The target is a putative Se/S carrier protein-like domain-containing protein from Oscillospiraceae.

Target sequence: MNDAYLMISFENTHSAIQTERLLEPHFKVATMPTLRTVTQSCGISLRLAAEDYELARKMVAESGLSPEMYAIYLVDSNKNVLELSK

Starting nanobody binder, numbered sequentially along the chain: QVQLQESGGGLVQPGGSLRLSCAASGLILSIRGIGWFRQAPGKEREFVAMIILVIDTTDYADSVKGRFTISRDNGKNTVYLQMDSLKPEDTAVYYCAAIKRFTNSPRDDEYYDSWGQGTQVTVSS

The predicted pose of the binder on its target:
């Protein structure tokens, strides 16, 4: 049973919405409140399955969104996070 | 509880190769990642490599990048460290360790909950 998931956090809501639209056709994407352990001004993040990391990371990187506008995390069942490479 | 056992250490000439294994048993579903650390005589234990098991993402210390490869068997509870192009400065006791929670400091041995007994790697003419 895989209880970990991917969270993508954003500097602003516009980037979150644009990225959601980019990823929705290819992945199961849900919005979620950004975890409080993440220092981020925008309160909305995207949740994906952990297994989607490599493809989702590549798509966001190729979308032209500036690297400083987002961060990618793994989240465990106790809401501990690990930041992943973009 | 998680139990870890290293194997595959030994004596090898410079430029040679070894493959270390870390077999996990016990509460293995609690493991988020496996790391390899090493300690040479008179030195502090240092990070070598780690793998996050849910997505097989890896990280390597700069001193071993390009020479060492961490991997695992599908369906088995074993993680491997393939060590190529070995140098005398790679001589150390190698430990595998398990981390049970994510952290933004996965190279810090303080976050690893379970440790193996170590296996000696000696690179010498």
């Amino acid at each position: 049973m895989n209880d970990a998931y991917l969270m993508i956090s954003f500097e602003n809501t516009h980037s979150a919405i644009q990225t959601e639209r980019l990823l929705e056709p290819h992945f199961k994407v849900a919005t979620m409140p950004t975890l409080r352990t993440v220092t981020q001004s925008c309160g909305i993040s995207l949740r994906l399955a952990a297994e989607d990391y490599e493809l989702a990371r590549k798509m966001v990187a190729e979308s032209g969104l500036s690297p400083e506008m987002y961060a990618i995390y793994l989240v465990d069942s106790n809401k501990n996070v690990l930041e992943l490479s973009k | 509880q998680v139990q870890l056992q290293e194997s595959g250490g030994g004596l090898v000439q410079p430029g040679g190769s070894l493959r270390l294994s870390c077999a996990a048993s016990g509460l293995i579903l609690s493991i988020r990642g496996i790391g390899w650390f090493r300690q040479a005589p008179g030195k502090e234990r240092e990070f070598v490599a780690m793998i996050i098991l849910v997505i097989d993402t890896t990280d390597y210390a700069d001193s071993v990048k390009g020479r060492f490869t961490i991997s695992r068997d599908n369906g088995k509870n074993t993680v491997y460290l393939q060590m190529d192009s070995l140098k005398p400065e790679d001589t150390a006791v190698y430990y595998c360790a398990a981390i049970k929670r994510f952290t933004n400091s996965p190279r810090d041995d303080e976050y690893y909950d379970s440790w193996g007994q170590g296996t000696q790697v000696t690179v010498s003419s």

All structures and binding effects described here are computed predictions rather than measurements.

## Mutant 1: Arg101Leu/Thr103Phe

In the binder's CDR3, Arg101 grazes target Asp76 and Asn80, while Thr103 forms a backbone-to-backbone hydrogen bond with target Val81. With Arg101Leu/Thr103Phe, would you expect a stronger or weaker binder?

Much weaker, by prediction. No reliable bound arrangement emerges. Two new hydrophobic side chains may disturb the loop's backbone pairing, though neither can be blamed individually.

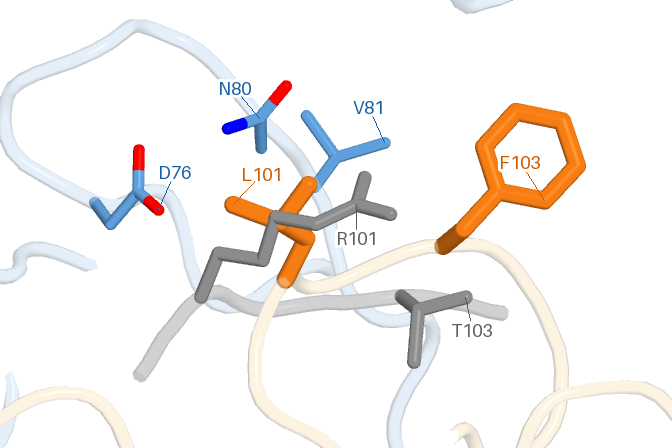
Arg101Leu/Thr103Phe near target Asp76, Asn80 and Val81, with old side chains gray, new ones orange and target residues blue. Throughout, dashed lines are the polar contacts of just the one model drawn; some don't hold up in repeat predictions, and the text doesn't count them.

## Mutant 2: Arg101Lys/Thr103Gly

Binder Arg101 again starts beside target Asp76 and Asn80, with binder Thr103 paired to target Val81. Does Arg101Lys/Thr103Gly make a better predicted binder?

No, a far worse one, which cannot be placed with confidence. Lysine keeps the positive charge, so suspicion falls on glycine. Threonine's branched side chain may favor the extended backbone needed for pairing.

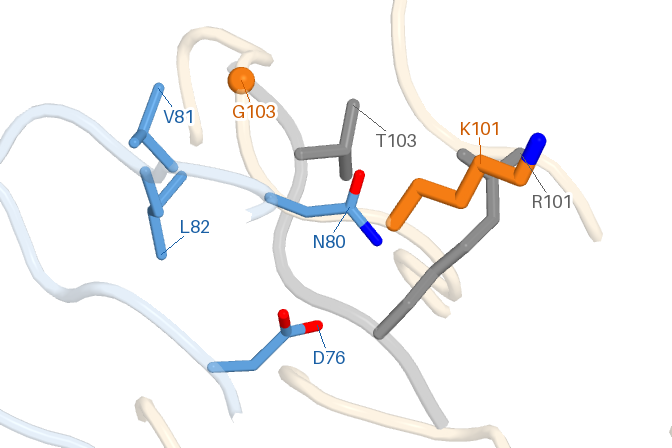
Arg101Lys/Thr103Gly with target Asp76, Asn80, Val81 and Leu82.

## Mutant 3: Arg32Asn/Ile55Gln

Arg32 in CDR1 forms a salt bridge with target Asp3, and Ile55 in CDR2 nestles against target Ala50, Tyr53, Leu74 and Leu84. Is Arg32Asn/Ile55Gln worth making?

Probably not; binding is predicted to fall sharply. The modelled complex is too uncertain to read. Losing the charge pair or putting an amide on a hydrophobic patch could each explain it.

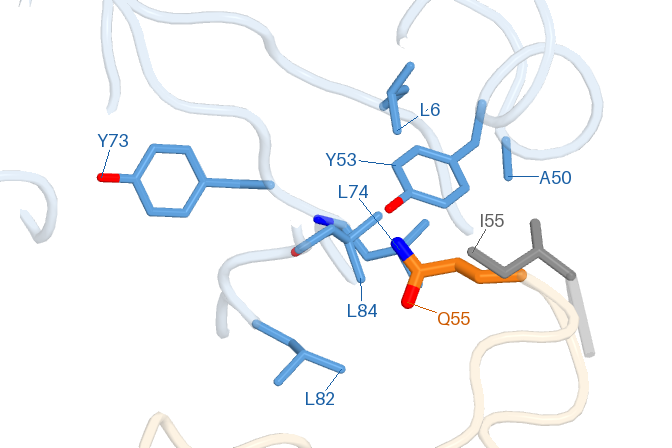
Ile55Gln overlaid on the parent's pose, with target Ala50, Tyr53, Leu74 and Leu84.

## Mutant 4: Arg32Phe/Phe102Leu

Binder Arg32 pairs with target Asp3. Binder Phe102 lies among target Ala4, Leu74, Val75, Asp76, Asn80, Val81 and Leu82, with a backbone hydrogen bond to Asp76. Would Arg32Phe/Phe102Leu strengthen or weaken predicted binding?

Weaken it greatly, leaving no trustworthy pose. Leucine probably fills the ring's site poorly, but the loss of arginine may matter too.

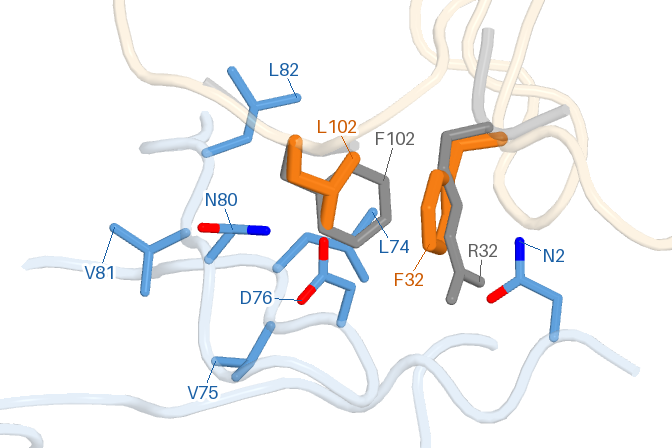
Arg32Phe/Phe102Leu with target Asn2, Leu74, Asp76 and Leu82.

## Mutant 5: Leu29Ser/Ile99Met

Neither Leu29 in CDR1 nor Ile99 in CDR3 consistently touches the target. Does Leu29Ser/Ile99Met improve predicted binding?

Yes, it does, and this mutant becomes the parent sequence. Binder Ser29 brushes target Met1, while binder Met99 makes no lasting contact. These contacts hardly explain the gain, which may come from how the loops sit.

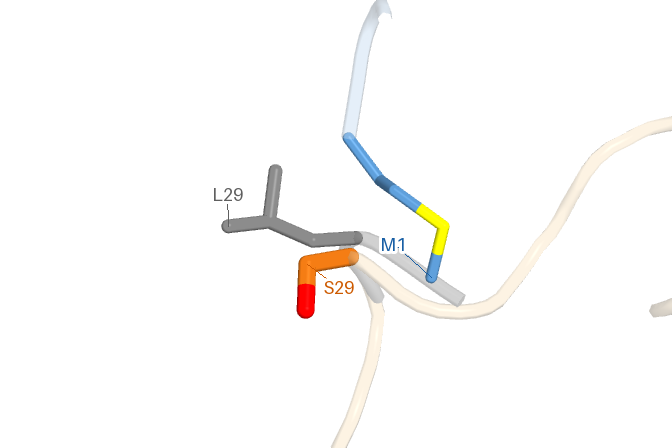
Leu29Ser beside target Met1.

## Mutant 6: Ile52Arg/Arg101Leu

Ile52 in CDR2 rests on target Leu82, and binder Arg101 skims target Asp76, Asn78 and Asn80. Is Ile52Arg/Arg101Leu worthwhile?

Probably not; a large loss of binding is predicted, with no dependable placement. A long, charged arginine seems ill suited to a leucine surface. However, Arg101Leu also appears in the first mutant, so either replacement could be responsible.

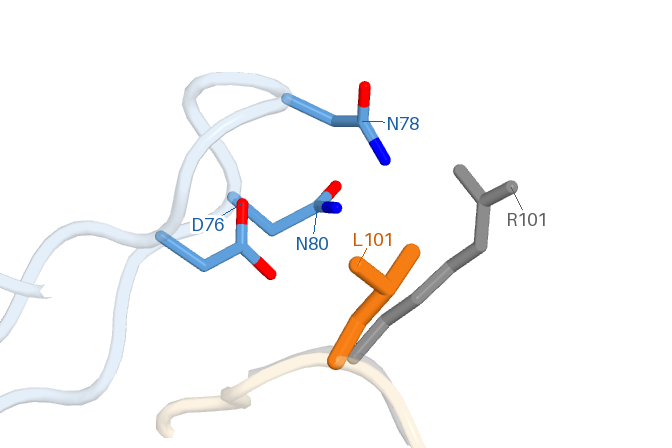
Arg101Leu overlaid on the parent's pose, with target Asp76, Asn78 and Asn80.

## Mutant 7: Phe102Trp

Binder Phe102 sits against target Ala4, Leu74 through Asp76, and Asn80 through Leu82. With Phe102Trp alone, would you expect a stronger or weaker binder?

Far weaker, according to the prediction, and no convincing complex forms. The larger indole probably does not fit, which suggests that this site selects for shape as well as aromatic character.

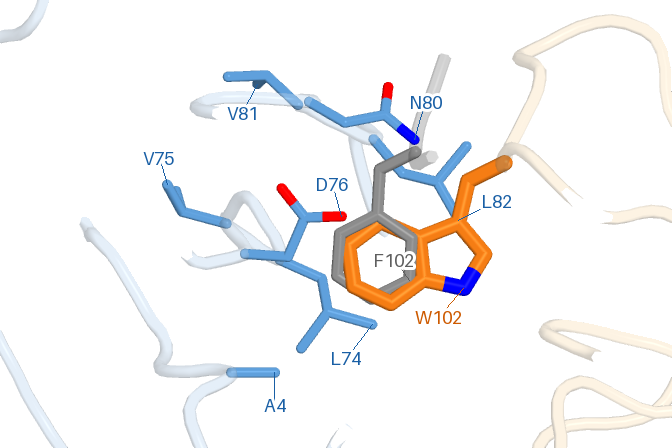
Phe102Trp among target Ala4, Leu74, Asp76, Asn80 and Leu82.

## Mutant 8: Ile55Leu/Arg101Lys

Binder Ile55 covers target Ala50, Tyr53, Leu74 and Leu84, while binder Arg101 lightly meets target Asp76, Asn78 and Asn80. Does Ile55Leu/Arg101Lys make a better predicted binder?

No, it is about the same, and the parent sequence stays. The leucine keeps all those partners except Leu84, and the lysine still grazes Asp76 and Asn80. Preserving hydrophobicity and charge seems sufficient here, which further implicates Thr103Gly in the second mutant.

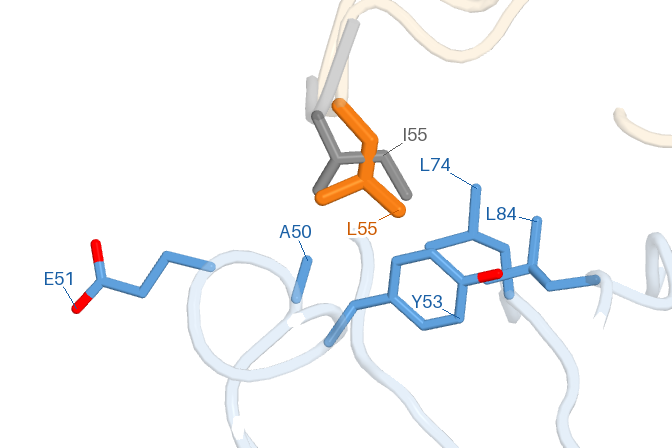
Ile55Leu with target Ala50, Tyr53, Leu74 and Leu84.

## Mutant 9: Ser29Asn/Ser30Tyr

In CDR1, Ser29 just reaches target Met1, and its neighbor Ser30 has no regular target partner. Is Ser29Asn/Ser30Tyr worth making?

Not for binding; little change is expected, and neither replacement is kept. Binder Asn29 makes a backbone-to-backbone hydrogen bond with target Met1, binder Val54 gains packing against target Ala50, and the tyrosine finds no steady contact. Added contacts need not improve a design.

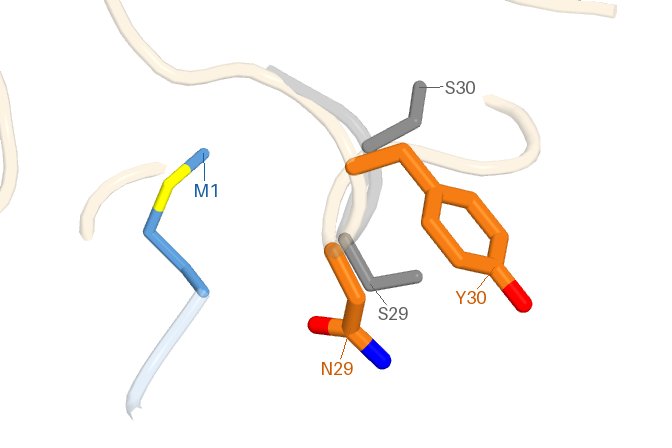
Ser29Asn/Ser30Tyr with target Met1.

## Mutant 10: Ser29Leu/Met99Ala

Binder Ser29 brushes target Met1, while binder Met99 has no persistent target contact. Would Ser29Leu/Met99Ala give stronger or weaker predicted binding?

Much weaker, with no reliable pose. This mutant differs from the starting binder only in having alanine for isoleucine at 99. A sizeable side chain there may therefore support the binding loops from within.

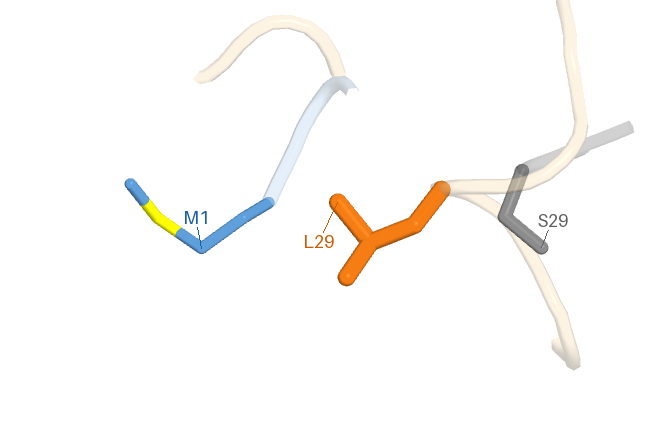
Ser29Leu beside target Met1.

## Mutant 11: Pro106Val

Pro106 in CDR3 leans on target Leu82. Does Pro106Val make a better predicted binder?

Yes, and it joins the parent sequence. Yet the valine only grazes target Leu82, and binder Asn104 loses a backbone hydrogen bond with target Val81. The contacts do not explain the gain; removing proline's backbone constraint may let the loop settle more comfortably.

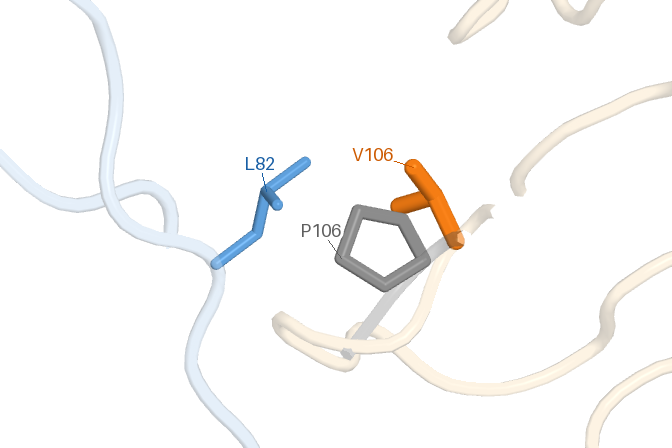
Pro106Val beside target Leu82.

## Mutant 12: Gly33Ile/Thr57Lys

Gly33 in CDR1 has no stable target contact, and Thr57 in CDR2 skims target Leu84. Is Gly33Ile/Thr57Lys worthwhile?

Probably, yes. A gain in binding is predicted, and both replacements enter the parent sequence. Binder Lys57 lies against target Tyr53. Binder Ile33 lightly touches target Leu82, against which binder Val106 now packs. Lysine's long hydrocarbon stem may suit the aromatic ring, and isoleucine may brace CDR3, but their contributions cannot be separated.

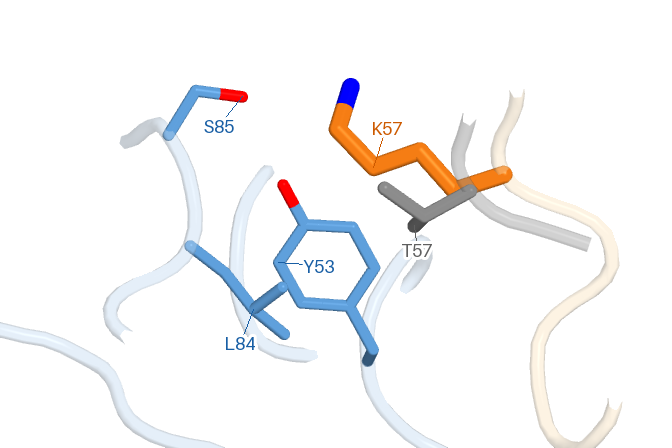
Thr57Lys with target Tyr53, Leu84 and Ser85.

## Mutant 13: Val54Ile/Val106Phe

Val54 in CDR2 contacts target Ala50 and Leu74, and binder Val106 rests on target Leu82. With Val54Ile/Val106Phe, would you expect a stronger or weaker binder?

Neither; predicted binding is comparable, so the parent sequence stands. The isoleucine keeps both partners, while the phenylalanine scarcely reaches Leu82. Binder Ile52 gains packing with target Leu74, and binder Asn104 with target Leu82 and Glu83, but binder Phe102 loses target Val81. Gains and losses may cancel.

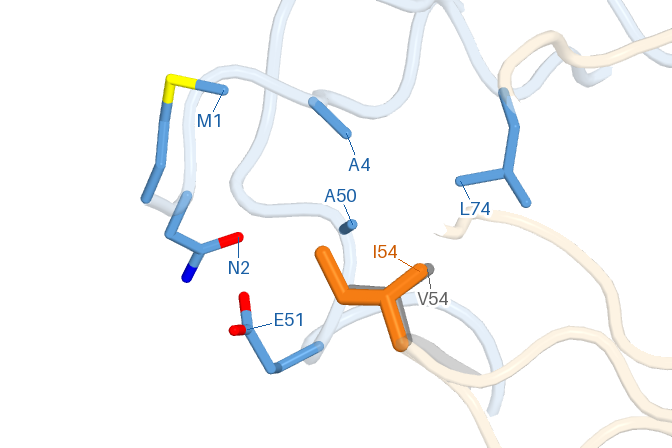
Val54Ile with target Ala4, Ala50, Glu51 and Leu74.

## Mutant 14: Ser29Asn/Val106Gln

Binder Ser29 grazes target Met1, and binder Val106 sits against target Leu82. Does Ser29Asn/Val106Gln make a better predicted binder?

No, a worse one. The asparagine has no steady contact, while the glutamine still lies against Leu82. Since Ser29Asn is tolerated in an earlier pair, the likelier cause is glutamine's polar amide beside a hydrophobic residue.

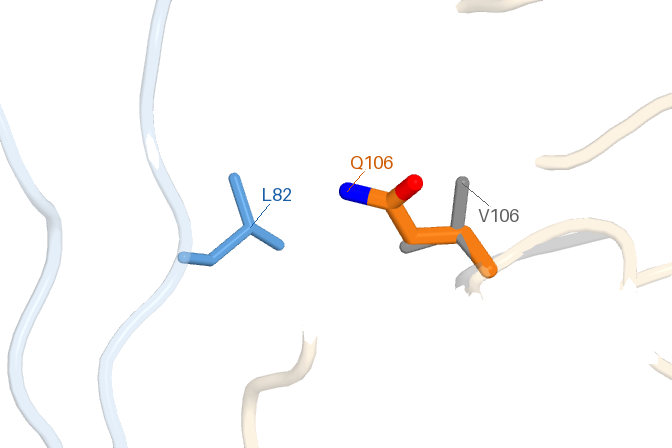
Val106Gln beside target Leu82.

## Mutant 15: Lys57Arg/Val106Ser

Binder Lys57 and Val106 rest on target Tyr53 and Leu82, respectively. Is Lys57Arg/Val106Ser worth making?

Probably not; binding is predicted to drop steeply. The arginine retains the packing and adds hydrogen bonds to target Tyr53 and Ser85, but the serine hardly meets Leu82. Lost hydrophobic contact may outweigh hydrogen bonds that compete with water, although neither replacement is tested alone.

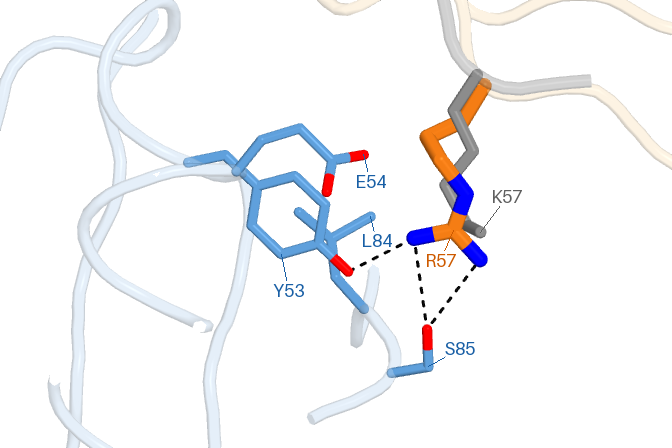
Lys57Arg with target Tyr53, Glu54, Leu84 and Ser85.

## Mutant 16: Leu53Pro/Asn104Ser

Leu53 in CDR2 makes no sustained target contact, whereas Asn104 in CDR3 hydrogen-bonds to the backbone of target Glu83. Would Leu53Pro/Asn104Ser strengthen or weaken predicted binding?

Weaken it greatly. The shorter serine loses that bond and only brushes target Val81 and Leu82. The proline has no steady target contact either, but could distort CDR2, so both replacements may contribute.

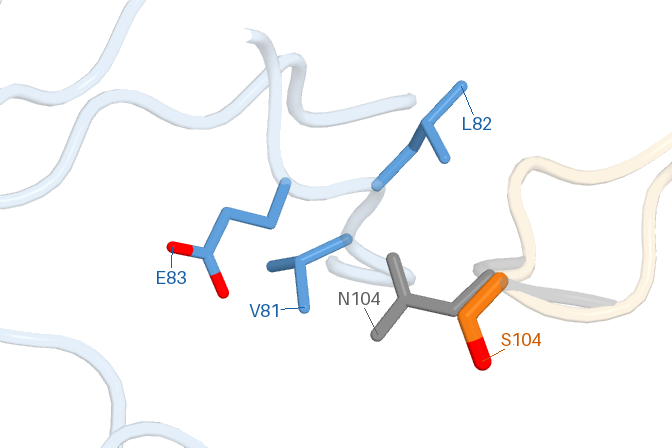
Asn104Ser with target Val81, Leu82 and Glu83.

## Mutant 17: Ile55Thr

Binder Ile55 fits against target Ala50, Tyr53, Leu74 and Leu84. Does Ile55Thr make a better predicted binder?

No, a far worse one. Threonine retains only target Leu74, which binder Ile52 now also contacts. Though branched like isoleucine, threonine is smaller and polar, and probably covers too little of this hydrophobic patch.

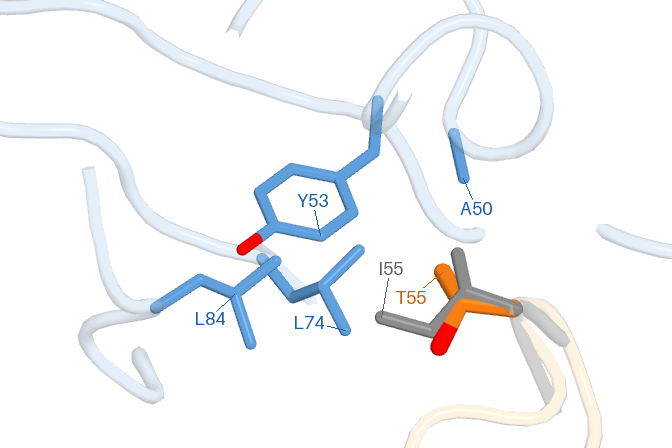
Ile55Thr with target Ala50, Tyr53, Leu74 and Leu84.

## What the target wants

The best design is mutant 12, which carries Leu29Ser/Gly33Ile/Thr57Lys/Ile99Met/Pro106Val. It has a confidently modelled interface and is predicted to bind far better than the starting nanobody.

Final sequence: QVQLQESGGGLVQPGGSLRLSCAASGLISSIRIIGWFRQAPGKEREFVAMIILVIDKTDYADSVKGRFTISRDNGKNTVYLQMDSLKPEDTAVYYCAAMKRFTNSVRDDEYYDSWGQGTQVTVSS

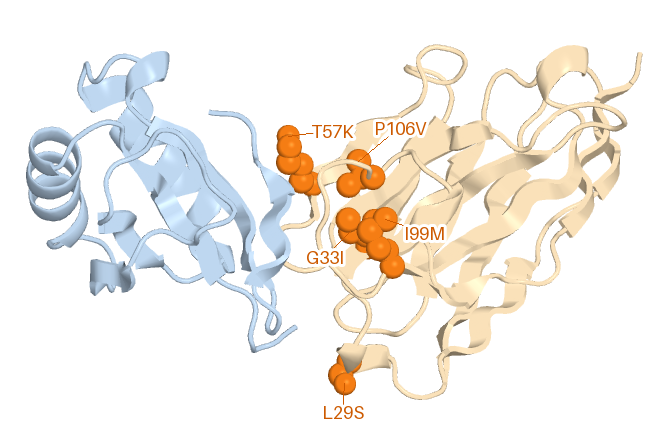
The whole final complex, with the target pale blue, the binder pale orange and side chains that differ from the start as orange spheres.

The predictions favor closely fitted hydrophobic side chains over the target's strands around Leu74 and Leu82 and its helix residues Ala50 and Tyr53. Binder Phe102 and Ile55 have the clearest support, with leucine apparently acceptable at 55. Binder Ile52, Val54 and Val106 extend this nonpolar surface.

Around it, the favored design keeps binder Asn104 bonded to the backbone of target Glu83, and a positive residue at binder position 101 near target Asn80. Binder Arg32 now lies against target Asp76 and hydrogen-bonds to target Ser77. The binder pairs Ser29 with Met99 and Ile33 with Lys57 are also favored, perhaps partly for loop support.

The predictions argue most directly against tryptophan at binder position 102 and threonine at 55. Less certainly, because the replacements come in pairs, they discourage leucine at 101 or 102, arginine at 52, proline at 53, glutamine at 55, alanine at 99, polar residues at 106, and giving up the binder's Arg32, Thr103 or Asn104.